Engineer: What is the target, and where does the binder sit?

Analyst: It is a bacterial Roadblock/LAMTOR2 domain-containing protein. The site spans helices, a strand and loops, including the C-terminal tail. Every structure and outcome here is a computed prediction, untested by experiment.

Engineer: The target sequence is: MNIIITREDLKKINFFLEKVVSSSLAHSVLLIDRSGQLIAQYGNTLDIDIMSLSALTAANFGATAEIAKILGEEEFTLLFHKGKSENVYFTAIGEHVIMVTLFDDKTSLGLIRLRINQIADELSNALVSIFKETKGIPVMEPKRLS

The starting design, a helical minibinder, is: SDAAKEFFSAVKNSRQIKIVAVFQLIEVLEANKDSLTPEQKALVERLKTAFDEGKEDEMKAVIKQLLQSFSPDQTRMYREVKYVLKIMQ

Computed backbone of the complex, before any changes:
């Protein structure tokens, strides 16, 4: 049971996610840890299979990191999937978290990247305190009282 | 086994999805507080307390009461509450 993720911690995280969505015109953003666990989300996710997306995001990010190593890269500088109507941008936030940004043709990858970069360090710092207490994957369950 | 690891990971992520969904509902309800009846405001306070205490069954019970308090034809908040209740089941 991880009690370090309070409602106030989630508010702080969501403040940054709201800034990204509102300033970039992305329609939704998710934070997913490297093991595939959902940390937070903001925006329109009603029609999204969050369970599958979170697991597949972690797998895809890990596989892509291994490809980079094979090619002699520490990491790729851009991980982006363009669809006919839906686009997905993947960003590492610190060591443990993947940001998934969903957007369509109403905005651009350039604006998405700019707005994420403006808040990435502050968001990473907000997440670090959570991971320090758990020594790994954050568990976003409130403390239980009997 | 690999199947057991995947099952436990899925159970853990299901809990995370529930927690995040309830948090978002609280934020939507708080943002629309002026549109709520006194009974609905009291339910929101109970939901916040249940969330802070990690009482999943109480969260579900309060969300069910919130759903019953909204007209199904009239409000986006009804749809939000209904969606979150579905996730909690």
């Amino acid at each position: 049971m991880n009690i370090i993720i309070t409602r106030e911690d989630l508010k702080k995280i969501n403040f940054f996610l709201e800034k990204v969505v509102s300033s970039s015109l992305a329609h939704s953003v998710l934070l997913i840890d490297r093991s595939g666990q959902l940390i937070a989300q903001y925006g329109n996710t009603l029609d999204i299979d969050i369970m599958s997306l979170s697991a597949l995001t972690a797998a895809n990010f890990g596989a892509t990191a291994e490809i980079a190593k094979i090619l002699g890269e520490e990491e790729f500088t851009l991980l982006f999937h363009k669809g006919k109507s839906e686009n997905v941008y993947f960003t590492a936030i610190g060591e443990h978290v993947i940001m998934v940004t969903l957007f369509d043709d109403k905005t651009s990858l350039g604006l998405i990247r700019l707005r994420i970069n403006q808040i990435a360090d502050e968001l990473s710092n907000a997440l670090v305190s959570i991971f320090k207490e758990t020594k790994g994957i954050p568990v976003m369950e409130p403390k239980r009282l009997s | 086994s690999d199947a057991a690891k995947e099952f436990f990971s899925a159970v853990k992520n299901s809990r995370q999805i529930k927690i995040v969904a309830v948090f978002q509902l609280i934020e939507v309800l708080e943002a629309n507080k002026d549109s709520l009846t006194p009974e609905q405001k009291a339910l929101v306070e109970r939901l916040k307390t249940a969330f802070d205490e990690g009482k999943e069954d109480e969260m579900k019970a309060v969300i069910k009461q919130l759903l019953q308090s909204f007209s199904p034809d009239q409000t986006r908040m009804y749809r939000e509450v209904k969606y979150v209740l579905k996730i909690m089941q």

What about mutating the binder with D52->Q and G54->D?

Analyst: D52, in helix 2, forms a salt bridge with target R7, while G54, in a loop, has no steady contact. The mutant shows a large predicted loss. Q52 only grazes R7, and D54 takes over the salt bridge. Moving the charge apparently fails to compensate, or losing glycine strains the loop.

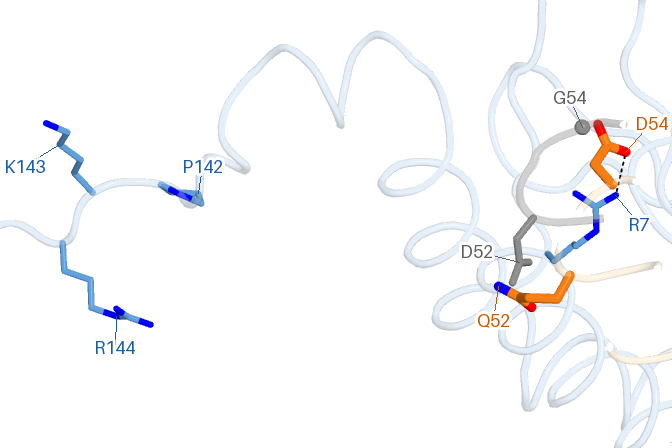
D52->Q and G54->D near target R7 and R144, with old side chains gray, new ones orange and target residues blue. These views use one predicted model apiece and draw its polar contacts as dashes; the text follows the consensus of the predictions, so the two can differ.

Engineer: And S9->P with Q16->S, in helix 1?

Analyst: S9 hydrogen-bonds to target Q37, and Q16 to the backbone of target L38. Predicted binding is reduced. S16 keeps its bond, but P9 loses contact and the binder shifts. Proline may disturb the helix, though either mutation could be responsible.

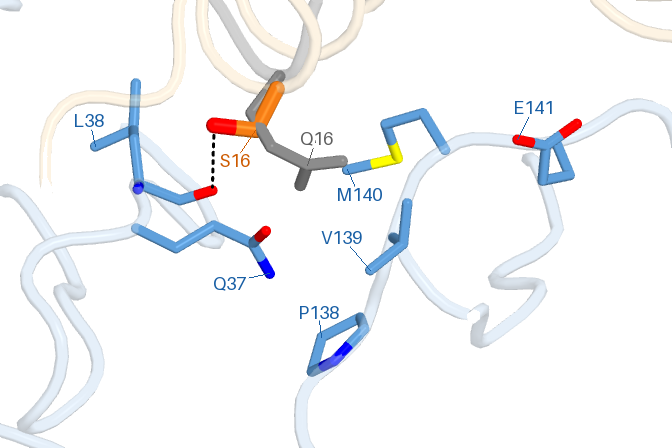
Q16->S near target Q37, L38 and M140.

Engineer: What about N13->R with Q16->S?

Analyst: N13, also in helix 1, hydrogen-bonds to target G36, Q37, L38 and S54; Q16 rests on target L38. This mutant comes out ahead in the prediction and becomes the best design so far. R13 lies across target G36, M51, S54 and A55, bonding to the M51 backbone. S16 keeps the L38 bond and adds target Q37 and M140. Arginine's reach and serine's compactness may both help.

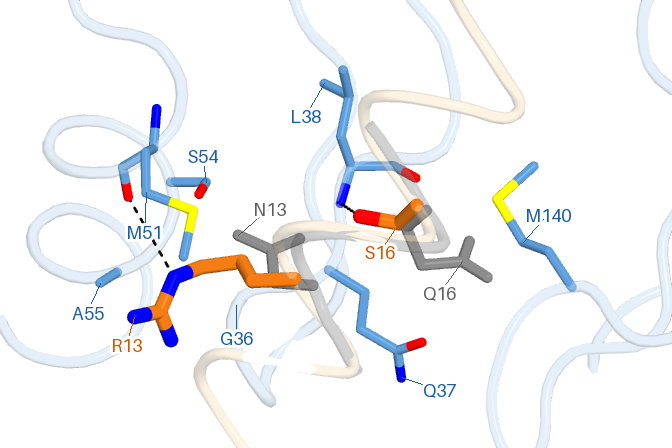
N13->R and Q16->S among target G36, L38, M51, S54 and M140.

Engineer: Building on that, I17->Q and T75->V?

Analyst: I17, in helix 1, nestles against target L38, I50 and M51. T75, in helix 4, has no lasting contact. Predicted binding is sharply reduced. Q17 retains only M51, V75 stays clear of the target, and the binder shifts. A polar amide probably suits that hydrophobic patch poorly.

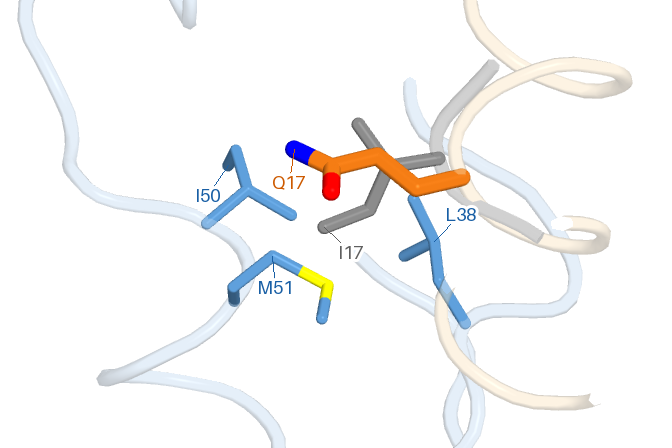
I17->Q beside target L38, I50 and M51.

Engineer: How do Q24->D and E80->H fare?

Analyst: Q24, in helix 1, hydrogen-bonds to the side chain and backbone of target Q41. E80, in helix 4, makes no steady contact. Predicted binding is improved, making this the best design so far. D24 keeps the side-chain bond, H80 meets target L46, and binder I19 picks up target E141. The added packing may explain the gain, but neither mutation is isolated.

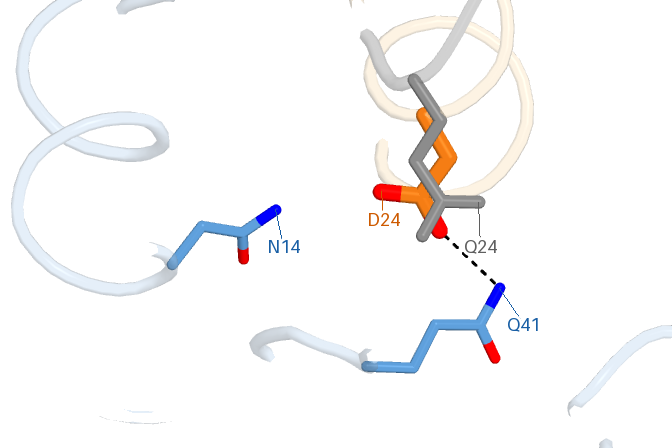
Q24->D near target N14 and Q41.

Engineer: From there, F51->V and E53->Q?

Analyst: In helix 2, F51 leans on target R7 and L10, while E53 brushes target K143 and R144. The predicted loss is large, with no reliable placement of the binder. Valine may be too small to replace the ring, and glutamine gives up a charge near basic residues.

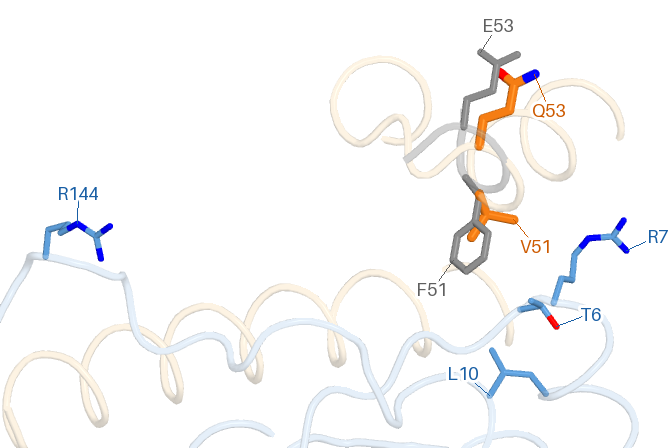
F51->V and E53->Q near target R7, L10 and R144.

Engineer: Suppose I17->Q is paired with E53->A?

Analyst: I17 fills the target's L38, I50 and M51 patch; E53 skims its tail. The mutant falls far behind in the prediction. Q17 again holds only M51, and A53 loses contact. That fits a need for hydrophobic bulk at 17, though the missing acid may also matter.

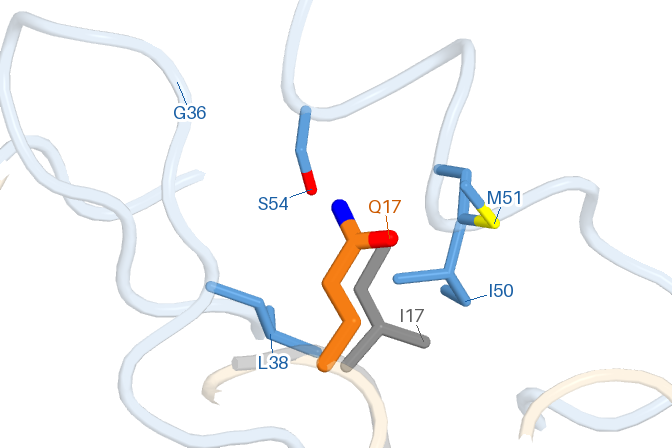
I17->Q facing target L38, I50 and M51.

Engineer: And E27->A with E53->I?

Analyst: E27, in helix 1, lies against target K11, and E53 is near target K143 and R144. Predicted binding drops steeply, and the model cannot settle on a pose. Both mutations remove acids beside positive charges, plausibly weakening electrostatic attraction.

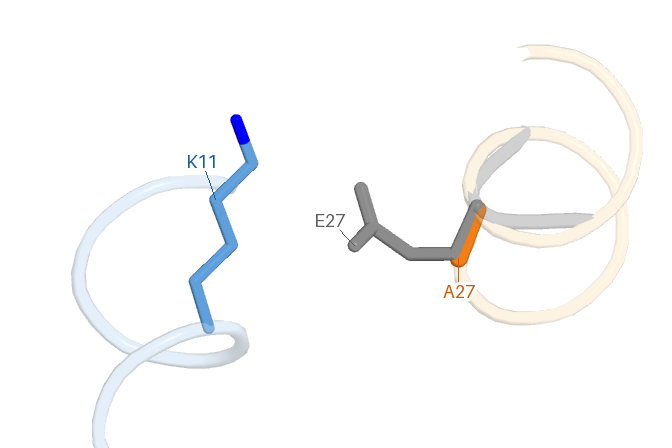
E27->A near target K11, laid onto the earlier design's pose.

Engineer: What happens with F23->L and D52->A?

Analyst: F23, in helix 1, covers target R7, L10 and K11, while D52 pairs with that arginine. The result is a large predicted loss, with no dependable binding position. Shrinking the ring and removing the acid together probably leaves R7 poorly supported.

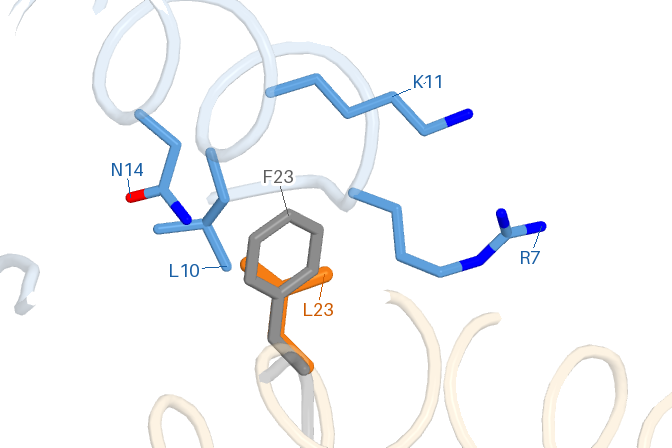
F23->L near target R7, L10 and K11, laid onto the earlier design's pose.

Engineer: How about I26->L and F51->L?

Analyst: I26, in helix 1, just reaches target R7; F51 contacts target R7 and L10. Predicted binding is much reduced. L26 still grazes R7, but L51 loses L10 and the binder moves. Hydrophobicity alone seems insufficient at 51, where the ring may supply needed reach.

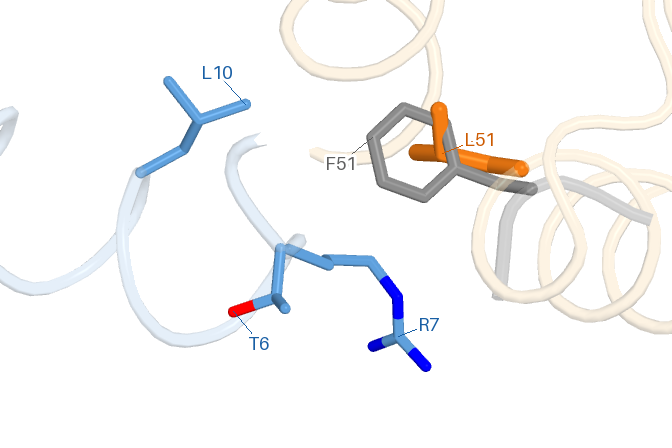
F51->L beside target T6, R7 and L10.

Engineer: And I19->L with E53->N?

Analyst: I19, in helix 1, sits against target M140, E141 and P142, and E53 lightly touches the same tail. This one comes out behind in the prediction. Neither new residue keeps a steady contact, and binder H80 loses target L46. Isoleucine's branching may fit the tail better, although the lost charge is another candidate.

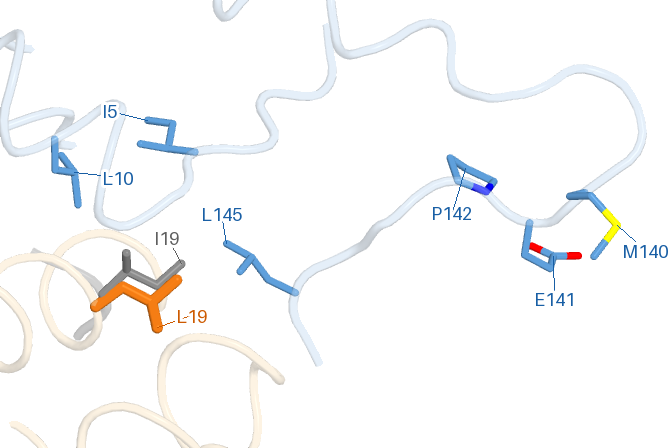
I19->L near target M140, E141 and P142.

Engineer: What do S16->E and E53->D do?

Analyst: S16 tucks against target Q37, L38 and M140, bonding to the L38 backbone; E53 brushes the tail. They bring a large predicted loss. E16 loses the bond and makes only glancing contacts, while D53 grazes target K143. A longer, charged side chain probably fits poorly at 16.

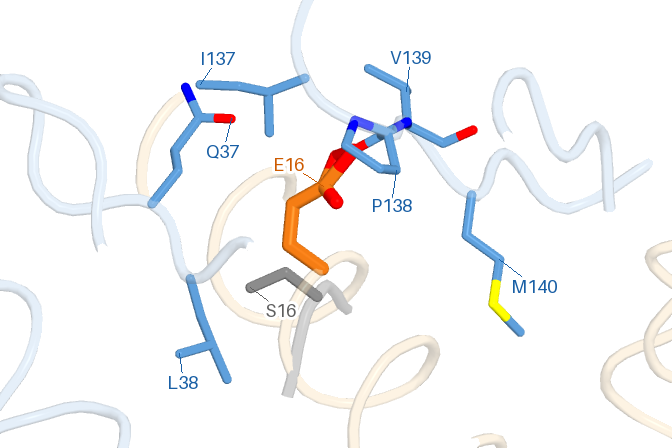
S16->E near target Q37, L38 and M140.

Engineer: What about I17->Q and T75->V with D24 and H80 in place?

Analyst: I17 still rests on target L38, I50 and M51, and T75 has no stable contact. Once more the mutant is far behind in the prediction. Q17 only skims the patch, and V75 contacts nothing steadily. Glutamine at 17 is common to the repeated losses, making it the likely cause.

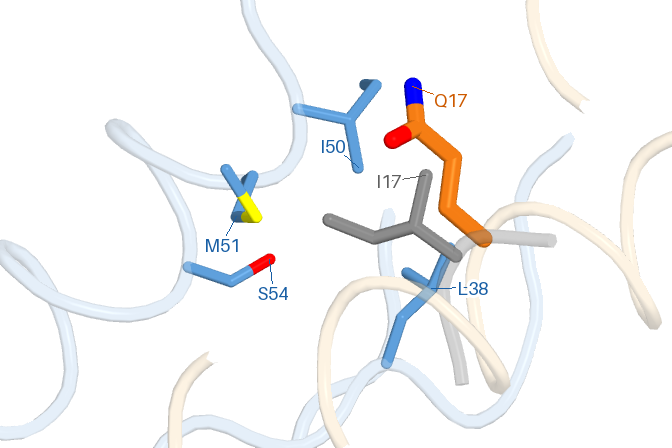
I17->Q near target L38, I50, M51 and S54.

Engineer: And G54->Q with K55->M, in the loop?

Analyst: G54 now forms a backbone-to-backbone hydrogen bond with target R144, which K55 brushes. Predicted binding is reduced. The bond disappears, Q54 grazes target I4, M55 loses contact, and binder S16 and I19 let go of target M140. Glycine may permit a loop shape that holds the tail.

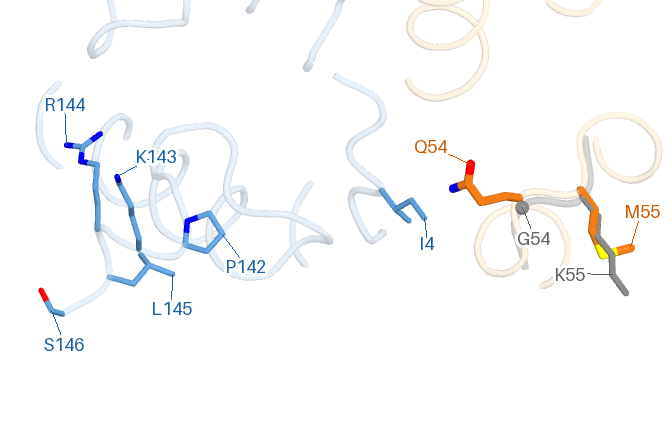
G54->Q and K55->M near target I4, K143 and R144.

Engineer: How does F23->L with F51->Q fare?

Analyst: Both rings press on target R7 and L10, and F23 also on K11. Predicted binding is greatly reduced, and no trustworthy pose emerges. Losing both likely strips away much of the packing against this target helix.

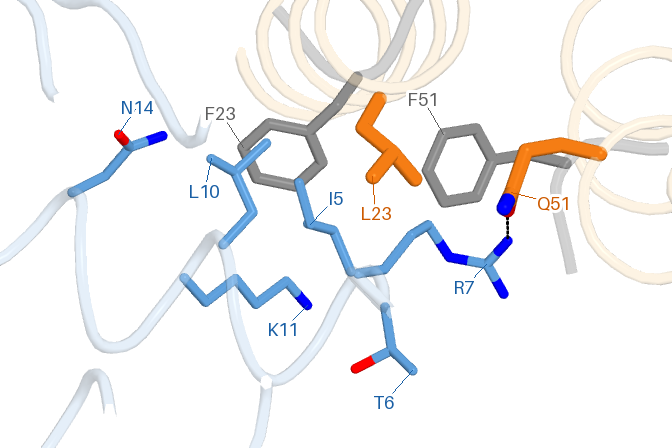
F23->L and F51->Q near target R7, L10 and K11.

Engineer: And S16->P with D52->N?

Analyst: S16 bonds to the backbone of target L38, and D52 forms the salt bridge to target R7. The predicted loss is large, and the binder's position is left uncertain. Proline could distort helix 1, while neutral asparagine cannot make a salt bridge.

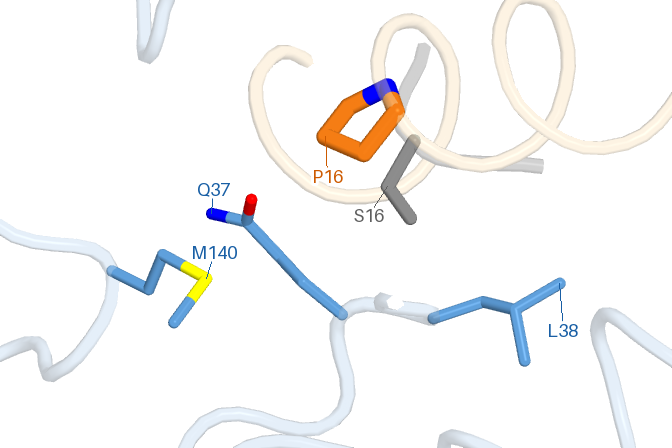
S16->P near target Q37, L38 and M140.

Engineer: Which design is best overall?

Analyst: The one carrying N13->R, Q16->S, Q24->D and E80->H. It comes out far ahead of the start in the prediction, with a confidently modelled interface. Its sequence is: SDAAKEFFSAVKRSRSIKIVAVFDLIEVLEANKDSLTPEQKALVERLKTAFDEGKEDEMKAVIKQLLQSFSPDQTRMYRHVKYVLKIMQ

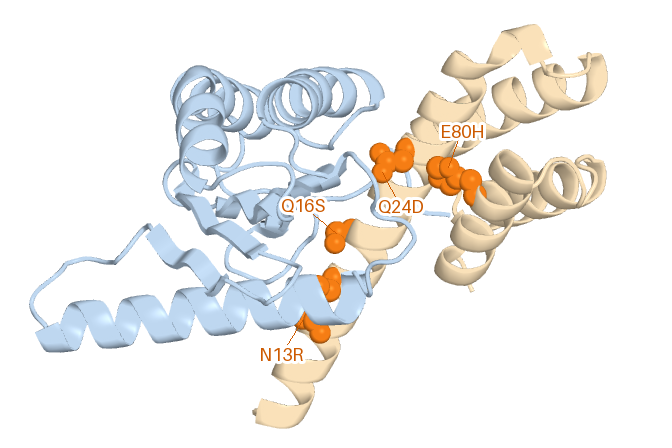
The whole final complex, with the target pale blue, the binder pale orange and side chains differing from the start as orange spheres.

Engineer: So what does this target want from a binder?

Analyst: The mutations come in pairs, so individual roles are inferred. The predictions favor hydrophobic I17 and V20 around target L38, with I19 against the tail. They favor aromatic F23 and F51 over target R7 and L10, an acid at 52 for R7, and E27 beside target K11. Long R13 across target M51 and small S16 at the L38 backbone do well together, as do D24, bonding to target Q41, and H80, joining binder Y83 on target L46. Glycine seems preferred at 54. Glutamate at 53 is worth keeping, though its light contacts do little to explain the losses.

The predictions disfavor proline in helix 1, glutamine at 17, glutamate at 16, smaller replacements for either ring, and neutralizing the acids that face the target's basic residues.